Researcher: The target is a PilZ domain-containing protein from an unclassified Nitrospira.

Target: MEVTVEHRKHQRYLVRFKSILSTDGVRLETGLVLDLSLGGCRLMSAIHVAPGIPIEIHIRPDQHSPIYIPSAVVCWIGGSAFGVQFKELPELETTTLTRLLWTLRS

Starting nanobody, numbered sequentially: EVQLVESGGGLVQAGGSLRLSCAASGSNFRFSEGRWYRQAPGKQRELVASISSGGNIEYVDSVKGRFTISRDNAENTLYLQMNSLKPEDTAVYYCWDEGGKNSLYPYWGQGTQVTVSS

This is the structural model for those sequences.
């Protein structure tokens, strides 16, 4: 896993989790989470995004409870992939994400 | 087509109680992991309580001992009993389910307003 400046505080894990994305809270698009940390993730999706726009995400890990990210922002776009930064996560969402990431340690 | 419909919200004095219900419509729908979220004005939506398909229950710390999530599989209904309500509990409450085996999309209710006055 390649470490970047925006991810130095949080370990990133390579994953392939299905996701549901929305930029307007109404229309839903599918996506694939390609890496995941407590602070953000990299996504592949046909959803139309631009840096700086808000996005909400449901991450659907295999054999784990889905994680709802109510507020994130698109940080960069590269081809069909883009990176997001999570806004301050609520308490239970943080706990659930932490448990998931712990299971991904090898 | 599945629709989740919340009921039981309203205006209540601090210290009072409300019981929220979430009924599901549609053939073959059954709650699997049920959740209650809430969203206060100007704040992001937050998970309040969850009950897994296996019956494991979690609460956000601010409601522990006051709120009880439950599920009635026979009636296909999700509940949130809210006791000792505080003004800080004022929010729109949403029920949520992860979706059925054949659905990629989660189901959200439209929300029910809970207002706790002093």

Modeller: All structures and outcomes here are computed predictions, not measurements.

Researcher: What do Arg35Met, Tyr59Leu and Leu104Tyr do to the interaction?

Modeller: They loosen it greatly, by prediction. Methionine cannot replace binder Arg35's hydrogen bond to the backbone of target Pro66. Binder Tyr59 and Leu104 only graze the target, so the arginine is the likeliest loss.

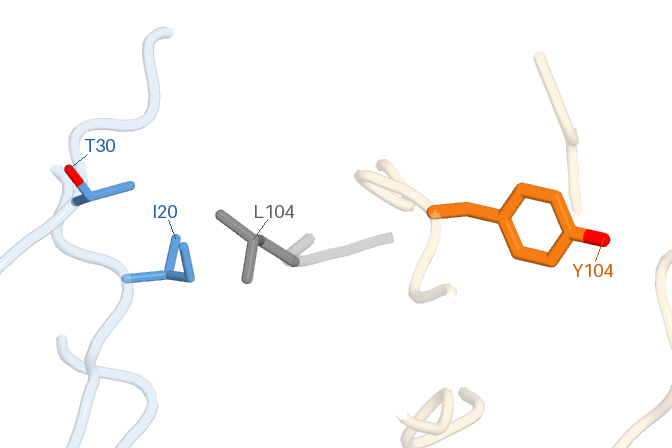
Leu104Tyr overlaid on the reference pose near Ile20 and Thr30, with the old side chain gray, the new orange and target residues blue. These views use one predicted model apiece and draw its polar contacts as dashes; the text goes by what most predictions agree on, which may be fewer bonds.

Researcher: What would you expect from Tyr59Glu, Leu104Asp and Tyr105Gly?

Modeller: Much weaker predicted binding. Glycine removes the CDR3 ring lying against target Ile20 and Leu28, and the acids put charge near hydrophobic residues. Either might hurt.

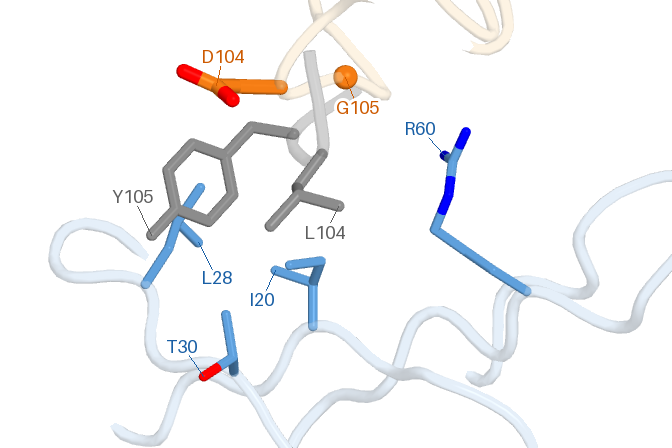
Leu104Asp and Tyr105Gly overlaid on the reference pose near target Ile20, Leu28, Thr30 and Arg60.

Researcher: Is the variant with Glu98Trp, Asn102Asp and Tyr105Lys a stronger binder?

Modeller: Yes, it is predicted stronger and becomes the reference. Binder Trp98 keeps the backbone hydrogen bond to target Arg60 and the Pro66 contact, while spreading across Ser19, Ile20, His58 and Ile59. Binder Lys105 retains only target Leu28, and binder Asp102 makes no lasting contact. The broad indole plausibly helps, though it is not tested alone.

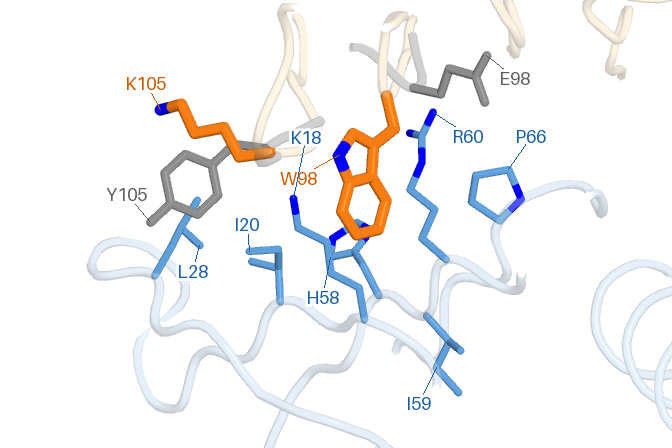
Glu98Trp and Tyr105Lys beside target Ile20, Leu28, His58, Arg60 and Pro66.

Researcher: How would you classify Ser52Thr with Tyr59Asp and Trp96Asn?

Modeller: As strongly affinity-reducing in the model. Binder Trp96 rests on target His58 and Pro66, which small, polar asparagine would cover poorly. The other mutations alter marginal CDR2 contacts.

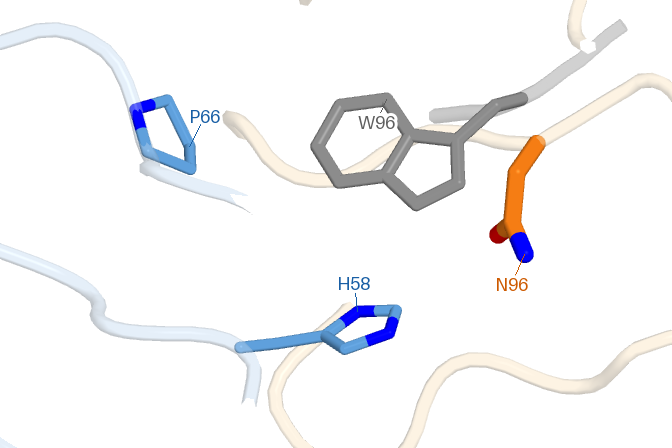
Trp96Asn beside target His58 and Pro66.

Researcher: I need at least the reference's binding. Do Glu58Asp, Tyr59Leu and Trp98Thr clear that bar?

Modeller: No, the prediction falls far short. Threonine gives up the indole's broad surface, and shorter aspartate may not sustain binder Glu58's salt bridge to target Arg99.

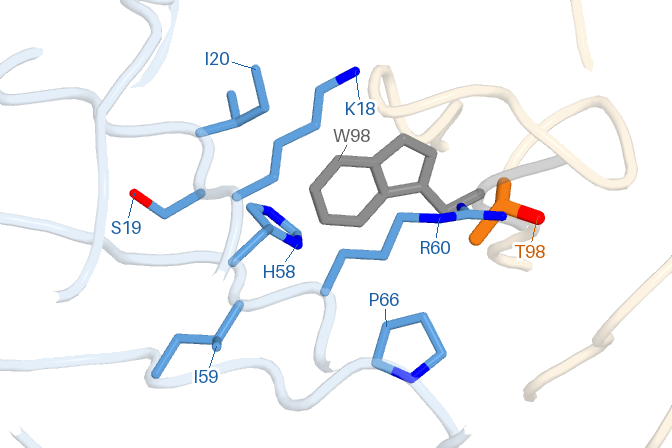
Trp98Thr overlaid on the reference pose near target Ile20, His58, Arg60 and Pro66.

Researcher: Do Glu33Arg, Trp98Gln and Leu104Trp reduce binding?

Modeller: Yes, sharply, as modelled. Binder Glu33 in CDR1 hydrogen-bonds to target Ser65, and arginine reverses its charge. The binder also loses the ring at 98 and gains bulk at 104, so the cause is unresolved.

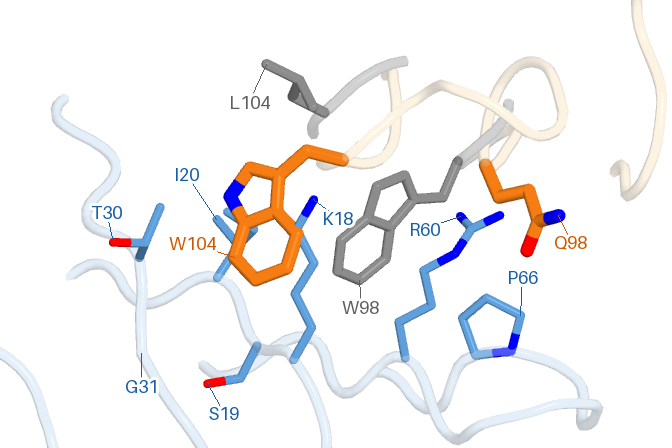
Trp98Gln and Leu104Trp overlaid on the reference pose near target Ile20, Thr30, Arg60 and Pro66.

Researcher: What do Glu33Asp, Lys105Arg and Pro106Leu do?

Modeller: They loosen the predicted interaction greatly. Binder Pro106 sits against target Ile20 and His58, and its rigidity may shape CDR3. The other mutations preserve charge, although aspartate may not reach target Ser65.

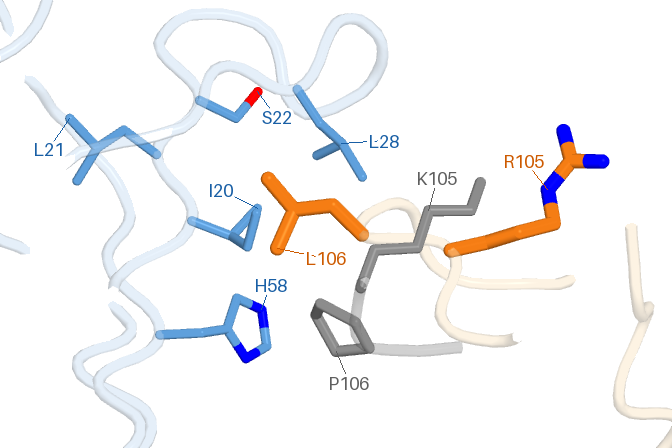
Pro106Leu and Lys105Arg overlaid on the reference pose near target Ile20, Leu28 and His58.

Researcher: What should I expect from Arg35Ala and Tyr59Val?

Modeller: Probably much weaker binding. Alanine cannot donate a side-chain hydrogen bond to target Pro66's backbone. Binder Tyr59 only brushes target Leu92, though it could support the nanobody's fold.

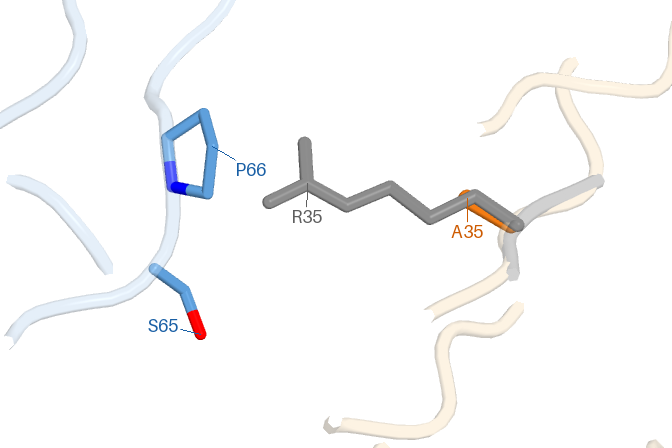
Arg35Ala overlaid on the reference pose near target Ser65 and Pro66.

Researcher: Do Arg35Ser, Ser52His and Pro106Gln make a stronger binder?

Modeller: No, a far weaker one by prediction. Serine is probably too short to reach target Pro66, and glutamine replaces the compact proline against target Ile20 and His58 with something flexible and polar.

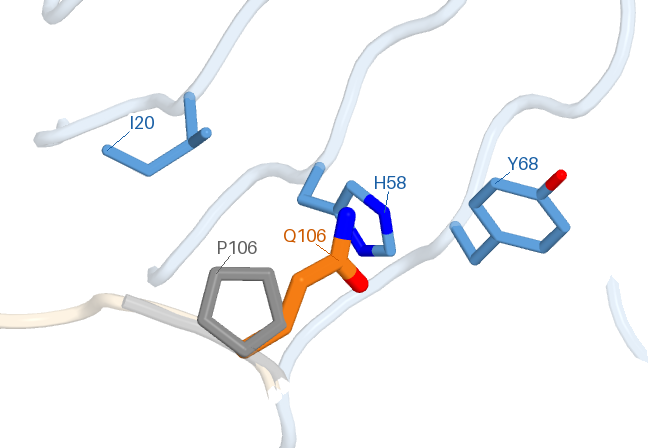
Pro106Gln overlaid on the reference pose near target Ile20, His58 and Tyr68.

Researcher: How do you classify Arg35Pro, Leu104Tyr and Lys105Gly together?

Modeller: Strongly affinity-reducing, computationally. Proline removes the donor to target Pro66 and may distort the binder's strand, while glycine leaves no side chain to meet target Leu28.

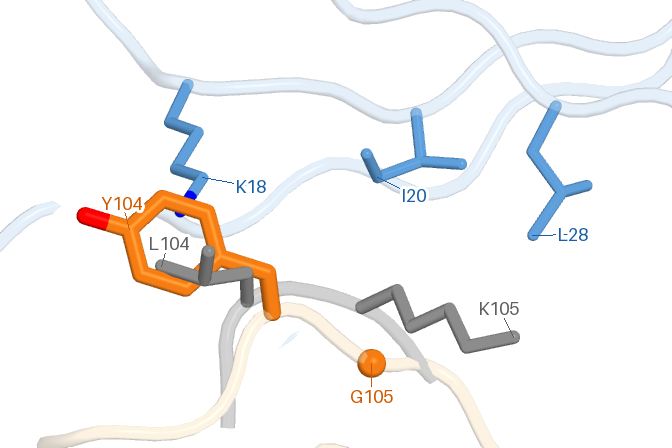
Lys105Gly and Leu104Tyr overlaid on the reference pose near target Lys18, Ile20 and Leu28.

Researcher: Do Arg35Tyr, Glu58Tyr and Leu104Val at least match the reference?

Modeller: No, predicted binding falls far below it. The tyrosines replace the binder's partners for target Pro66 and Arg99, and a neutral ring cannot form the salt bridge.

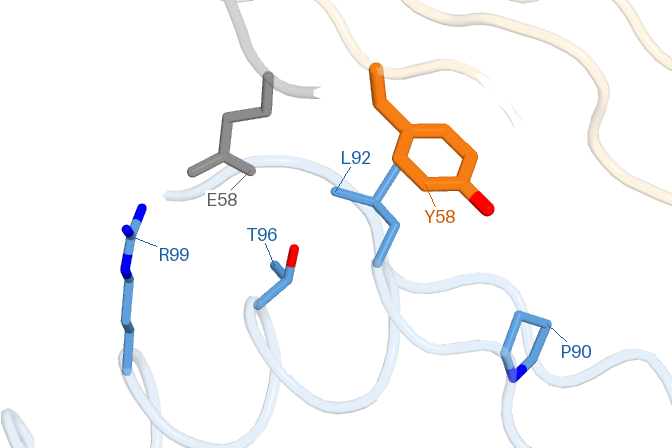
Glu58Tyr beside target Pro90, Leu92, Thr96 and Arg99.

Researcher: Do Trp98Glu and Lys101Asn reduce binding?

Modeller: Yes, heavily, in the prediction. Binder Lys101 has no stable target contact here, so suspicion falls on losing the indole's packing from target Ile20 to Pro66.

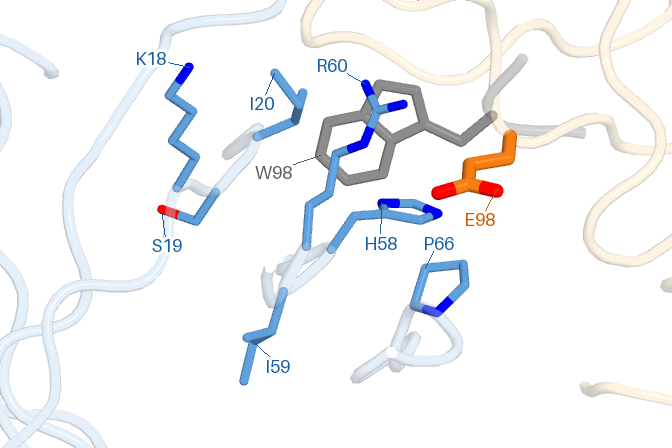
Trp98Glu beside target Ile20, His58, Arg60 and Pro66.

Researcher: What does Trp98Glu do alongside Glu33Asp?

Modeller: The modelled interaction loosens greatly. The same packing is given up, and the shorter acid may lose target Ser65. This reference appears to rely on its Trp98.

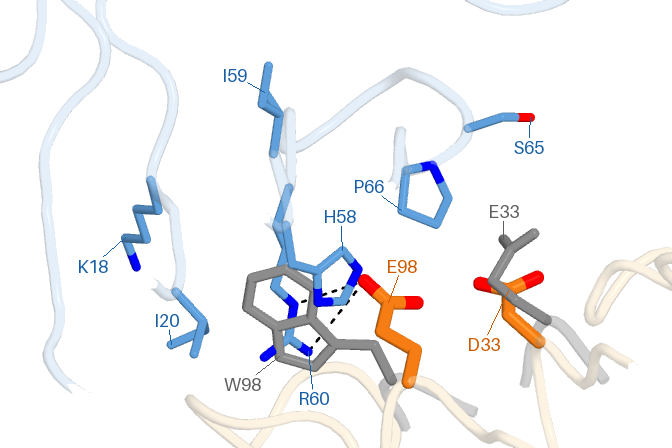
Trp98Glu and Glu33Asp beside target His58, Arg60, Ser65 and Pro66.

Researcher: What would you expect from Glu33Ser, Arg35His and Lys105Phe?

Modeller: Much weaker predicted binding. Phenylalanine could suit target Leu28, but both binder side chains that hydrogen-bond to the target's Ser65–Pro66 loop become shorter. As in every unfavorable step so far, no reliable pose emerges, so these reasons are inferences.

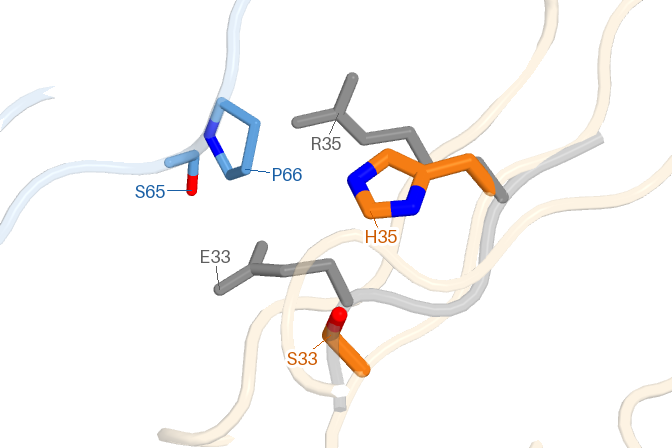
Arg35His and Glu33Ser overlaid on the reference pose near target Ser65 and Pro66.

Researcher: Is the variant with Trp96Leu, Trp98Glu and Lys105Leu stronger?

Modeller: Yes, it is predicted stronger and becomes the reference. Binder Leu96 only grazes target His58, which now hydrogen-bonds to binder Glu98. Binder Leu105 lightly touches target Ile20, Leu28 and Arg60, and binder Leu104 replaces Gly99 in a backbone hydrogen bond to that arginine. Trp98Glu fared badly before, so its neighbors seem to matter. Perhaps the smaller residue at 96 lets glutamate reach the histidine.

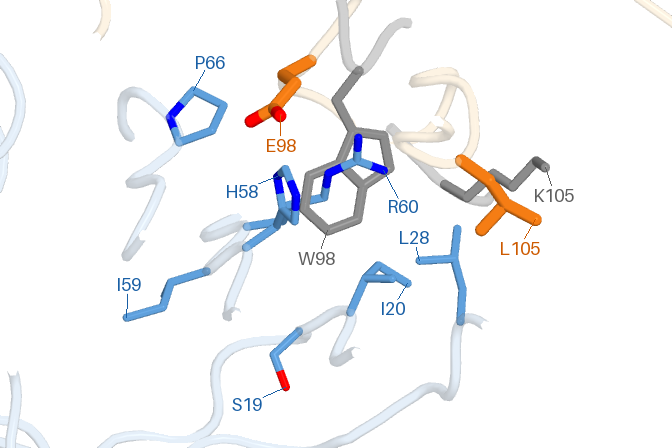
Trp98Glu and Lys105Leu beside target Ile20, Leu28, His58, Arg60 and Pro66.

Researcher: How would you classify Leu96Trp, Ser103Thr and Leu105Glu?

Modeller: As strongly affinity-reducing, with no dependable predicted pose. Tryptophan may compete with binder Glu98 for target His58, although the starting design accommodates that pair. The new glutamate also brings charge near hydrophobic target Ile20 and Leu28.

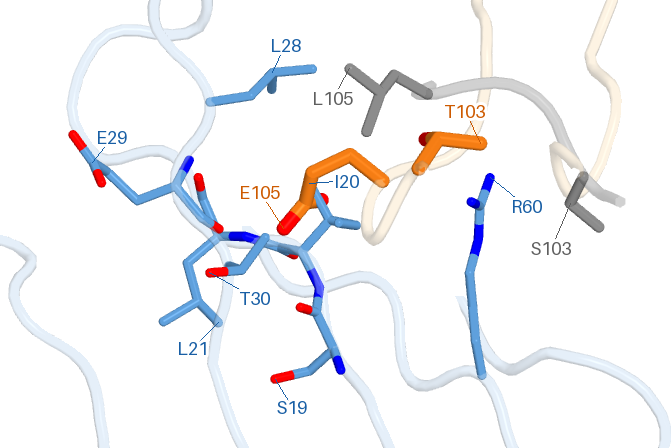
Leu105Glu and Ser103Thr overlaid on the reference pose near target Ile20, Leu28 and Arg60.

Researcher: Do Leu104Glu and Leu105Ser clear the reference's bar?

Modeller: Yes, they surpass it in the prediction and are kept. Binder Glu104 makes no lasting contact, and Ser105 merely skims the target. Binder Glu98 now packs against target His58 and takes over the backbone hydrogen bond to Arg60, while binder Pro106 loses its packing. CDR3 may be settling differently, since the new side chains' own contacts do not explain the gain.

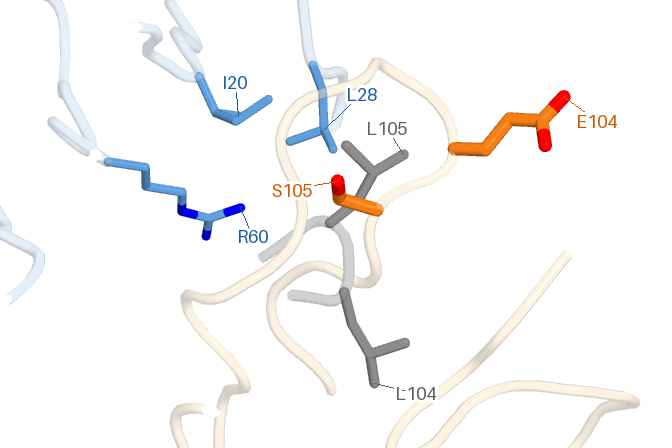
Leu105Ser and Leu104Glu near target Ile20, Leu28 and Arg60.

Researcher: Which design is best overall?

Modeller: That one, predicted to bind far better than the start, with a confidently modelled interface. It carries Trp96Leu, Asn102Asp, Leu104Glu and Tyr105Ser, with binder position 98 back to glutamate.

Final design: EVQLVESGGGLVQAGGSLRLSCAASGSNFRFSEGRWYRQAPGKQRELVASISSGGNIEYVDSVKGRFTISRDNAENTLYLQMNSLKPEDTAVYYCLDEGGKDSESPYWGQGTQVTVSS

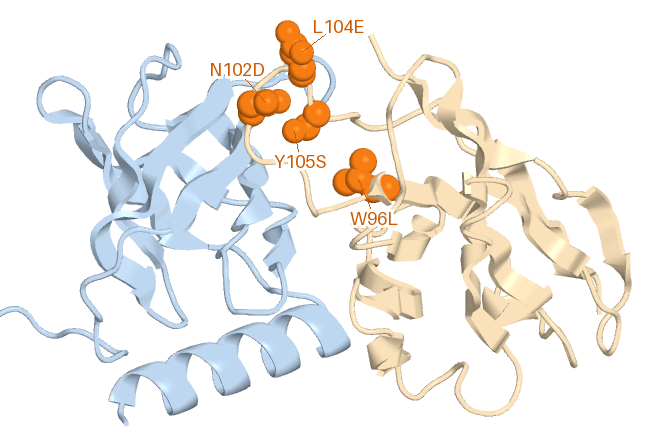
The final complex, target pale blue and binder pale orange, with side chains that differ from the start as orange spheres.

Researcher: What does this target want from a binder?

Modeller: The predictions favor complementary charges beside aromatic packing. In the final CDR3, Glu98 hydrogen-bonds to target His58 and forms a salt bridge with Arg60, while Lys101 pairs with target Asp62. Binder Tyr107 and Trp108 both cover target His58 and hydrogen-bond to Glu56.

Elsewhere, the predictions favor a long donor at binder Arg35 for target Pro66's backbone, and an acid at binder Glu58 for target Arg99. The framework contributes too, though it is never varied: binder Tyr37 and Arg45 lie against target Tyr68, and binder Leu47 against target Leu92.

Every variant replacing binder Glu33, Arg35, Glu58, Tyr59 or Pro106 fares far worse, so those mutations are best avoided, although none is tested alone. Binder positions 96, 98 and 105 are best chosen together. Tryptophan at 98 is favored alongside Trp96 and Lys105, but the best predictions pair Glu98 with Leu96, and the top design adds polar residues at 104 and 105.